The binder covered a largely helical face of adenylyl-sulfate kinase, where a hydrophobic patch ran between a strand and neighbouring loops, with charged side chains along its rim. The starting design was a 65-residue minibinder.

Target sequence: MKQKKVFVVWLTGVSGAGKSTLANLLKQQLDARGLRTYLLDGDTLRNGLNQDLGFSDADRRENIRRTAEVARLMMDAGFIVIAALISPFRDARSRARARFAPGTFIEVFVDVALEVAEARDPKGLYVLARQGAIPQFTGIGSAYENPLSPEVHVRTAETSPSECIATIMQKLPLDTDVGAP

Starting binder sequence: QMTLEELARQVERLRREFHEALERYGGEMPPEVEKALFELALAIAEYERKKREEERESGGESDDQ

Here is the predicted structure of the unmutated complex.
Amino acid sequence: MKQKKVFVVWLTGVSGAGKSTLANLLKQQLDARGLRTYLLDGDTLRNGLNQDLGFSDADRRENIRRTAEVARLMMDAGFIVIAALISPFRDARSRARARFAPGTFIEVFVDVALEVAEARDPKGLYVLARQGAIPQFTGIGSAYENPLSPEVHVRTAETSPSECIATIMQKLPLDTDVGAP
Amino acid sequence: QMTLEELARQVERLRREFHEALERYGGEMPPEVEKALFELALAIAEYERKKREEERESGGESDDQ
């Protein structure tokens, strides 16, 4: 029986980019293959791990740090982890990556033009941010720093969810015969 | 405030509690196991924050007001 490798798929991108849609579809694909998965999305994090955090740059950095630690703990327990959060800062994503063995941190840049994400505005957060109700909202009052060398780059305005998942799946280390780093 | 050694012991207690909860529920992640996971993660974060503070103080790094 082949040994199953564990890793984290880290989906980063602005609000409204499609991270939750892709994360759920990816989980479905991996579950269908008999793999153990744990999903960390923004709602789960806000209602539990990060319920004390807001939208400041400091809180966003702490969110990334906590999420990376949870991912490591779950990987140590034998789970593939899917993390879906904005994670806007390159240095914070780099520090998160550094906690994982080479080849086990799969950064997915879920890319959409900010104008398209704002037009979607599925949770009404962009409207609230424009009204000043969410200071430092990413893309309005705070920057999003595009990944420079993500393992996967998908453009959700141009590519269907199923095509995006196919691209992501091609980059996952699913058939490793040994539990190497 | 807890010392670095006390934080390390707390982390190890919470790690055991998380793994015991995970085993009790057969590898499922009900709220009880998820709570244990999050408590462990927060304890590790506090340990790492204190360790970095002590390293900055011995290394002469800038303050973090």
């Amino acid at each position: 029986m082949k040994q199953k490798k564990v890793f984290v798929v880290w989906l980063t991108g602005v609000s409204g980019a499609g991270k939750s849609t892709l994360a759920n579809l990816l989980k479905q694909q991996l579950d269908a293959r008999g793999l153990r998965t744990y999903l960390l999305d923004g709602d789960t994090l806000r209602n539990g791990l990060n319920q004390d955090l807001g939208f400041s740059d400091a809180d966003r950095r702490e969110n990334i740090r906590r999420t990376a630690e949870v991912a490591r703990l779950m990987m140590d327990a034998g789970f593939i982890v899917i993390a879906a959060l904005i994670s806007p800062f390159r240095d914070a994503r780099s520090r998160a990556r550094a906690r994982f063995a080479p080849g086990t941190f799969i950064e997915v840049f879920v890319d959409v033009a900010l104008e398209v994400a704002e037009a979607r505005d599925p949770k009404g957060l962009y409207v609230l941010a424009r009204q000043g109700a969410i200071p430092q909202f990413t893309g309005i009052g705070s920057a999003y720093e595009n990944p420079l060398s993500p393992e996967v780059h998908v453009r959700t305005a141009e590519t269907s969810p199923s095509e995006c998942i196919a691209t992501i799946m091609q980059k996952l280390p699913l058939d490793t015969d040994v539990g190497a780093p | 405030q807890m010392t670095l050694e006390e934080l390390a012991r707390q982390v190890e207690r919470l790690r055991r509690e998380f793994h015991e909860a995970l085993e009790r529920y057969g590898g499922e992640m009900p709220p009880e196991v998820e709570k244990a996971l999050f408590e462990l993660a927060l304890a590790i974060a506090e340990y790492e924050r204190k360790k970095r503070e002590e390293e900055r103080e011995s290394g002469g790094e800038s303050d973090d007001q």

All structures were computed, and changes in binding were judged by a prediction model's score for the interface rather than by experiment.

The patch comprised target Tyr38, Leu49, Val70, Leu73, Met74 and Phe79, bordered by Arg65, Arg66, Glu69 and Arg99. The binder met it with Phe18 and Leu22 on its first helix, Met29 in a loop, and one face of its second helix. Each mutant was built on the current lead and compared with it.

L37V/L40Y, on the second helix, was predicted to improve binding. Binder Leu37 had touched target Tyr38, Val70, Leu73 and Met74, whereas the shorter valine reached only Leu73 and Met74. Binder Tyr40 lay against target Leu73, as the leucine had. Binder Glu34 also settled against target Tyr38, and binder Ala41 against target Glu69. The smaller residue may have let the helix sit closer, though the two edits were not separated. This mutant became the current lead.

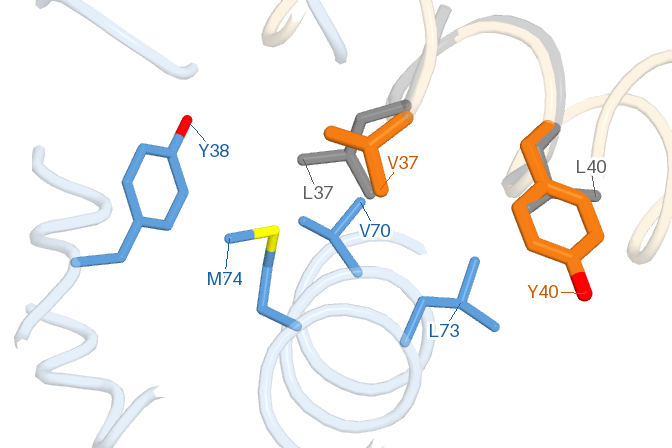
L37V/L40Y beside target Tyr38, Val70, Leu73 and Met74, with old side chains gray, new ones orange and target residues blue. Only one of the repeated predictions is pictured each time, with dashes for its possible hydrogen bonds; the text follows the consensus of the predictions, so the two can differ.

F18H/V37A was a far poorer predicted binder. The model could not place it reliably, so there were no new contacts to read. Binder Phe18 had covered target Met74 and Ala77, and binder Val37 had met Leu73 and Met74. A more polar ring and a smaller side chain together probably stripped too much hydrophobic cover from around Met74.

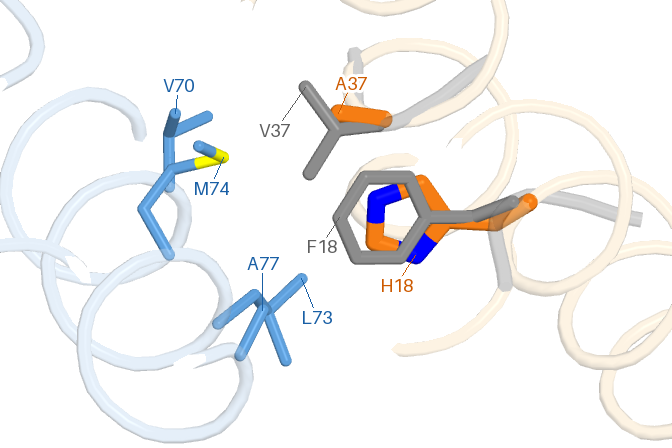
F18H/V37A laid onto the earlier pose, near target Val70, Leu73, Met74 and Ala77.

F38Y/A45G was predicted to impair binding severely. Binder Phe38 had nestled among target Leu40, Thr44, Gly48, Leu49 and Val70; the tyrosine kept only Leu49. Binder Gly45 grazed target Arg65 just as the alanine had. New polar links from binder Arg15 and His19 to target Asp76 did not compensate. The hydroxyl may have fitted the hollow badly, and glycine may have loosened the helix.

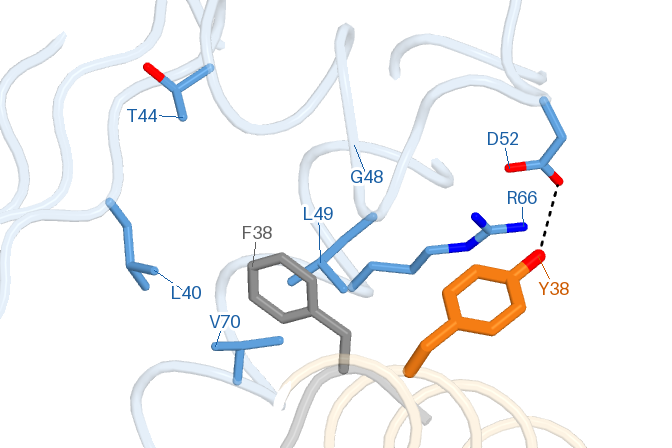
F38Y among target Leu40, Thr44, Gly48, Leu49 and Val70.

M29F/E34A was markedly inferior by the score. Binder Met29 had lain across target Tyr38, Met74 and Phe79. In a shifted pose, the phenylalanine reached target Leu40, Leu45, Leu49, Val70 and Met74 instead. Binder Ala34 lost the glutamate's hydrogen bond to target Tyr38, and binder Phe38 left target Gly48. The rigid ring seemed to find its new site at the expense of the original fit, although either edit could have contributed.

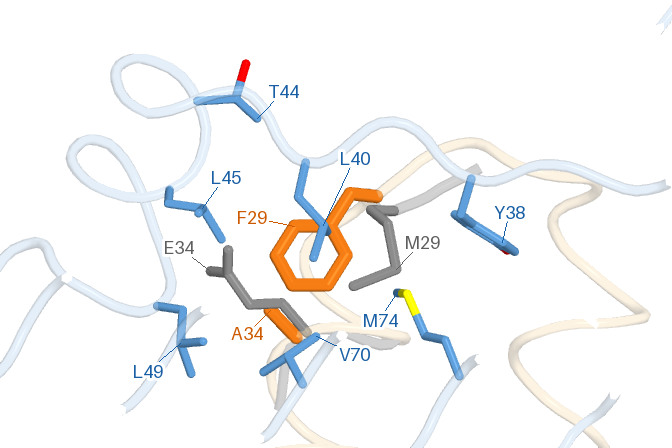
M29F/E34A near target Tyr38, Leu40, Leu49, Val70 and Met74, with the old binder laid onto the new pose.

E34V/A41Y/A45I was predicted to be very harmful. Binder Ala41 had sat against target Glu69 and Val70; the tyrosine touched Leu49, Arg66 and Glu69 and hydrogen-bonded to Arg65. The pose moved, however, and neither binder Val34 nor Ile45 held a lasting contact. A bulky ring at a close approach could have levered the helix out of position.

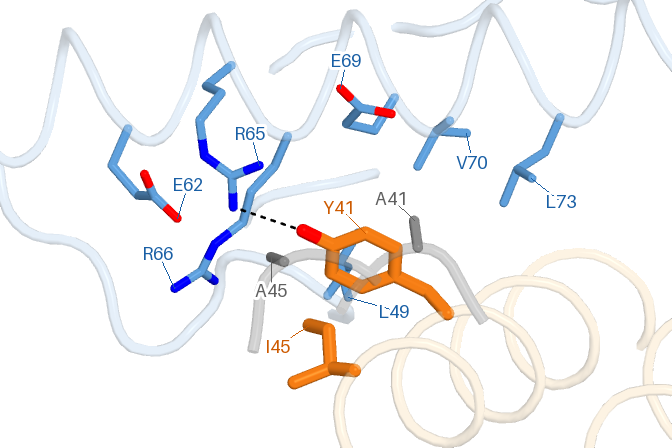
A41Y/A45I near target Leu49, Arg65, Arg66, Glu69 and Val70.

F18L/A41Y was also predicted to impair binding greatly. No dependable complex emerged. The edits replaced the binder's aromatic cover over target Met74 and Ala77 and again put a large ring where alanine had faced target Glu69 and Val70. Crowding was plausible, but the effect of the leucine could not be separated out.

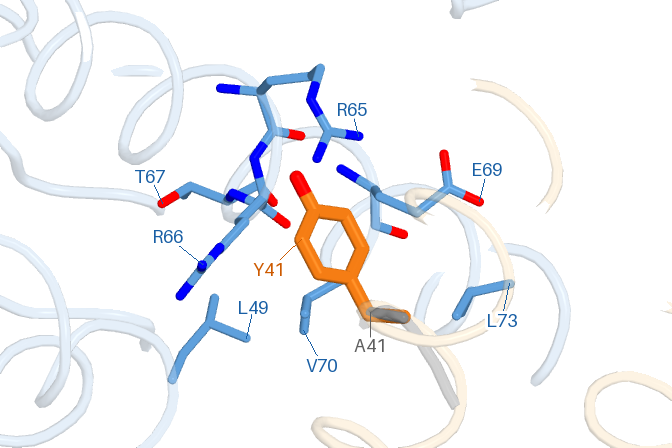
A41Y laid onto the earlier pose, near target Leu49, Arg66, Glu69 and Val70.

Q1S/H19Y/I44T was superior by the score. The binder's first residue stayed clear of the target, and binder Tyr19 rested on target Ala77 as the histidine had. Binder Thr44 kept the isoleucine's contact with target Glu69 but gave up Leu73, which binder Val37 also left. A salt bridge appeared between binder Glu48 and target Arg72. A smaller, more polar residue may have suited the charged rim, though no edit could be credited alone. All three were carried forward.

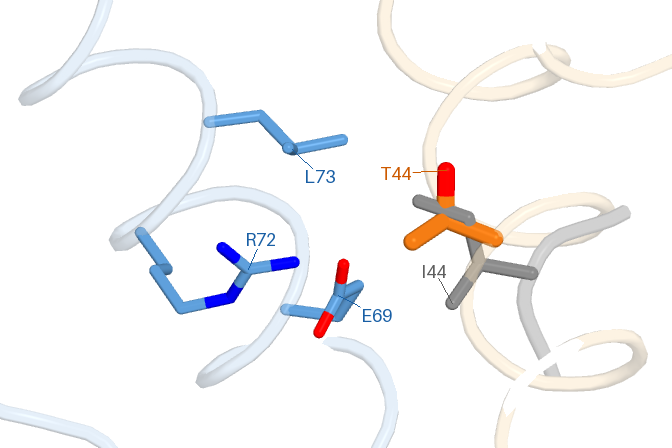
I44T beside target Glu69, Arg72 and Leu73.

S62V was predicted to be harmless but brought no gain. Neither serine nor valine engaged the target from this spot near the binder's C-terminus, and the current lead stayed as it was.

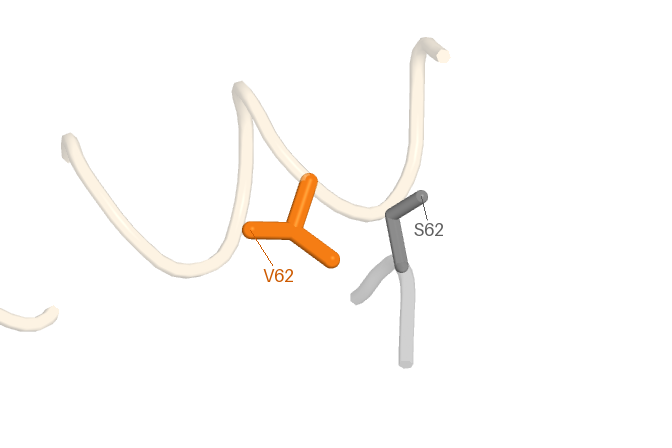
S62V, with no target residue near enough to be drawn.

A45L was a better predicted binder. Binder Ala45 had only brushed target Arg65, while the leucine lay against Arg65, Arg66 and Glu69. These charged side chains have nonpolar stems, and leucine probably filled the space between them. Binder Tyr19 gained a hydrogen bond to the backbone of target Asp76, and the bridge from binder Glu48 to target Arg72 disappeared. The edit joined the current lead.

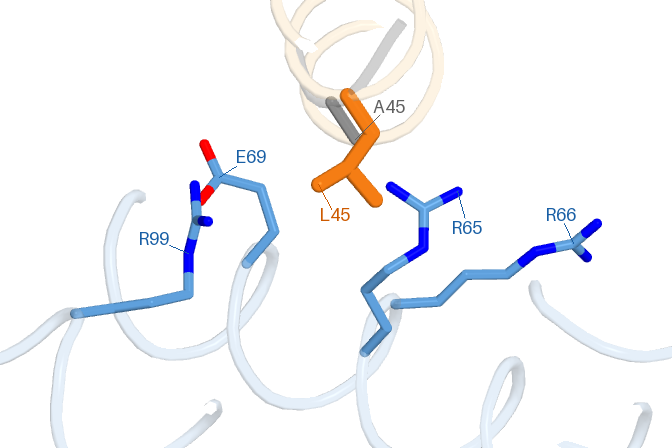
A45L beside target Arg65, Arg66, Glu69 and Arg99.

V37W was predicted to be strongly harmful. Where binder Val37 had touched only target Met74, tryptophan spread over Tyr38, Val70, Leu73 and Met74 and hydrogen-bonded to Tyr38. Yet binder Phe18 lost target Met74, and binder Phe38 lost target Leu40 and Thr44. The indole's bulk apparently unseated its neighbours, so its added contacts were a poor guide to overall fit.

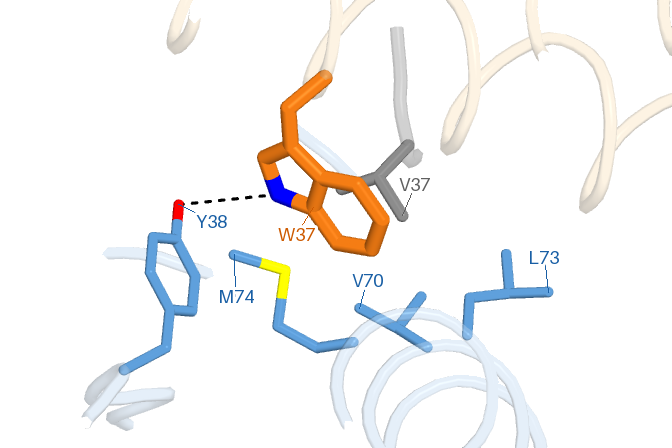
V37W against target Tyr38, Val70, Leu73 and Met74.

E34I left predicted binding essentially unchanged. The isoleucine still leaned on target Tyr38 without the glutamate's hydrogen bond, which suggested that the bond was dispensable. Binder Phe18 lost target Met74 here too, and binder Phe38 lost target Leu40, so those losses alone could not explain the tryptophan result. The edit was not kept.

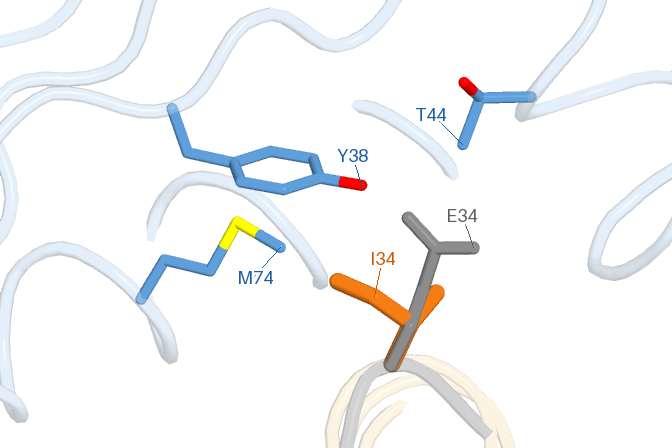
E34I near target Tyr38, Thr44 and Met74.

L45Y/E48N was a much poorer predicted binder. Binder Tyr45 retained target Arg65 but not the leucine's contacts with Arg66 and Glu69. Binder Asn48 made no lasting contact, which removed both a likely repulsion from target Glu69 and a salt bridge to target Arg99. Binder Thr44 also came away from Glu69. Either an ill-fitting ring or the missing charge could have loosened this end of the interface.

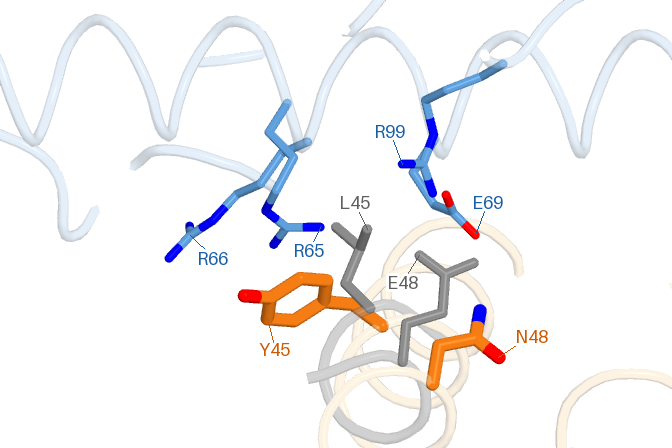
L45Y/E48N near target Arg65, Arg66, Glu69 and Arg99.

L42F was about level with the current lead by the score. The phenylalanine met target Leu49 and Arg66 just as the leucine had. Binder Thr44 traded packing against target Glu69 for a hydrogen bond to it, while binder Phe38 lost target Leu40 and Thr44. The site seemed to accept either hydrophobic residue, and leucine stayed.

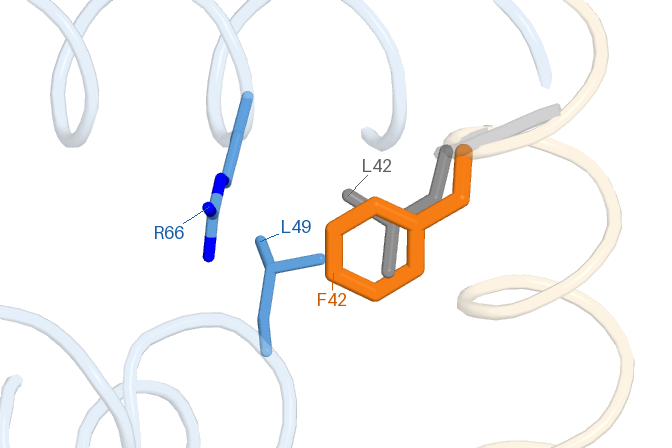
L42F against target Leu49 and Arg66.

A41R was predicted to impair binding drastically. The model found no trustworthy arrangement for the complex. Although target Glu69 offered an opposite charge, binder Ala41 had sat close against it and Val70, with target Arg65 and Arg66 nearby. This single edit, consistent with both Tyr41 mutants, suggested that there was little room for a large side chain.

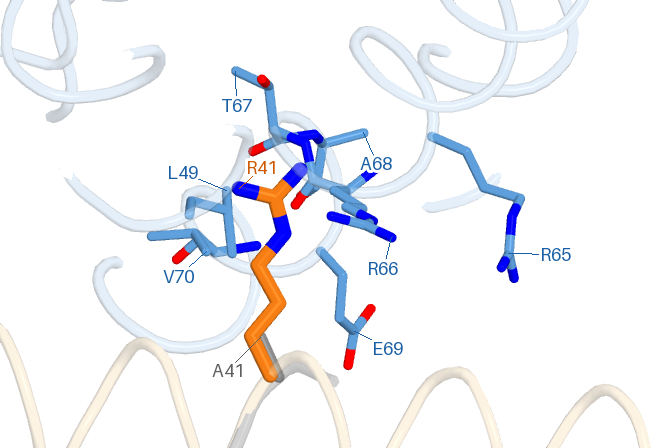
A41R laid onto the earlier pose, near target Arg65, Arg66, Glu69 and Val70.

L22E/Y40H was far inferior by the score. It too could not be docked with any certainty. Binder Leu22 had rested on target Phe79, and binder Tyr40 on target Leu73. Both edits set more polar groups against hydrophobic partners, a likely cost that could not be divided between them.

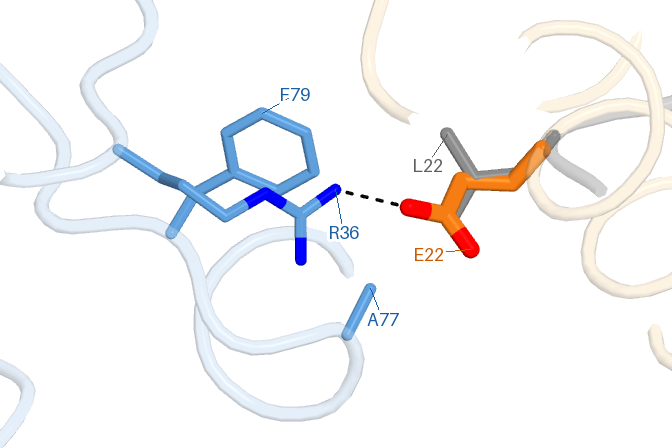
L22E near target Arg36, Ala77 and Phe79.

The best design overall was the lead that emerged from A45L, carrying Q1S/H19Y/L37V/L40Y/I44T/A45L. It was a far better predicted binder than the starting design, and its interface was modelled with confidence.

Final binder sequence: SMTLEELARQVERLRREFYEALERYGGEMPPEVEKAVFEYALATLEYERKKREEERESGGESDDQ

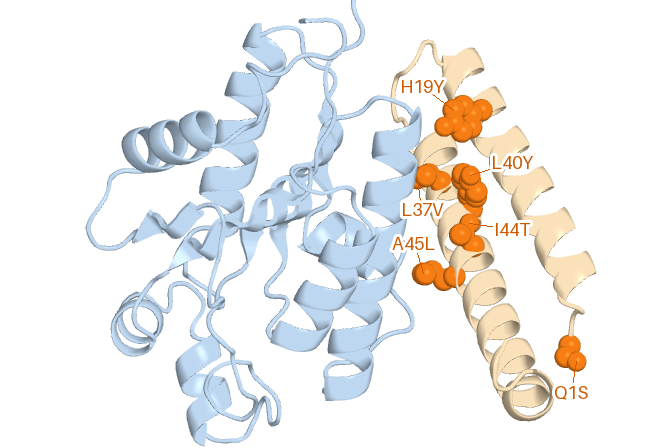
The final complex, with the target pale blue, the binder pale orange and side chains that differ from the start as orange spheres.

For this target, the predictions favored a close hydrophobic fit. Binder Phe18, Leu22 and Met29 covered the region of target Tyr38, Met74, Ala77 and Phe79, Phe38 filled the hollow by target Leu49 and Val70, and Tyr40 covered target Leu73. The central binder positions did best with modest side chains, valine at 37 and alanine at 41. At the rim, the predictions favored leucine at binder position 45, against the stems of target Arg65, Arg66 and Glu69. The best design also had Tyr19 by target Asp76 and Ala77, Thr44 by target Glu69, and Glu48 paired with target Arg99, though their separate contributions were not isolated. Binder position 34 tolerated glutamate or isoleucine, and position 42 leucine or phenylalanine. The clearest things to avoid were tryptophan at 37 and large residues at 41. On the weaker evidence of combined edits, the predictions also disfavored more polar replacements at 18, 22, 38 and 40, and aromatic rings at 29 and 45.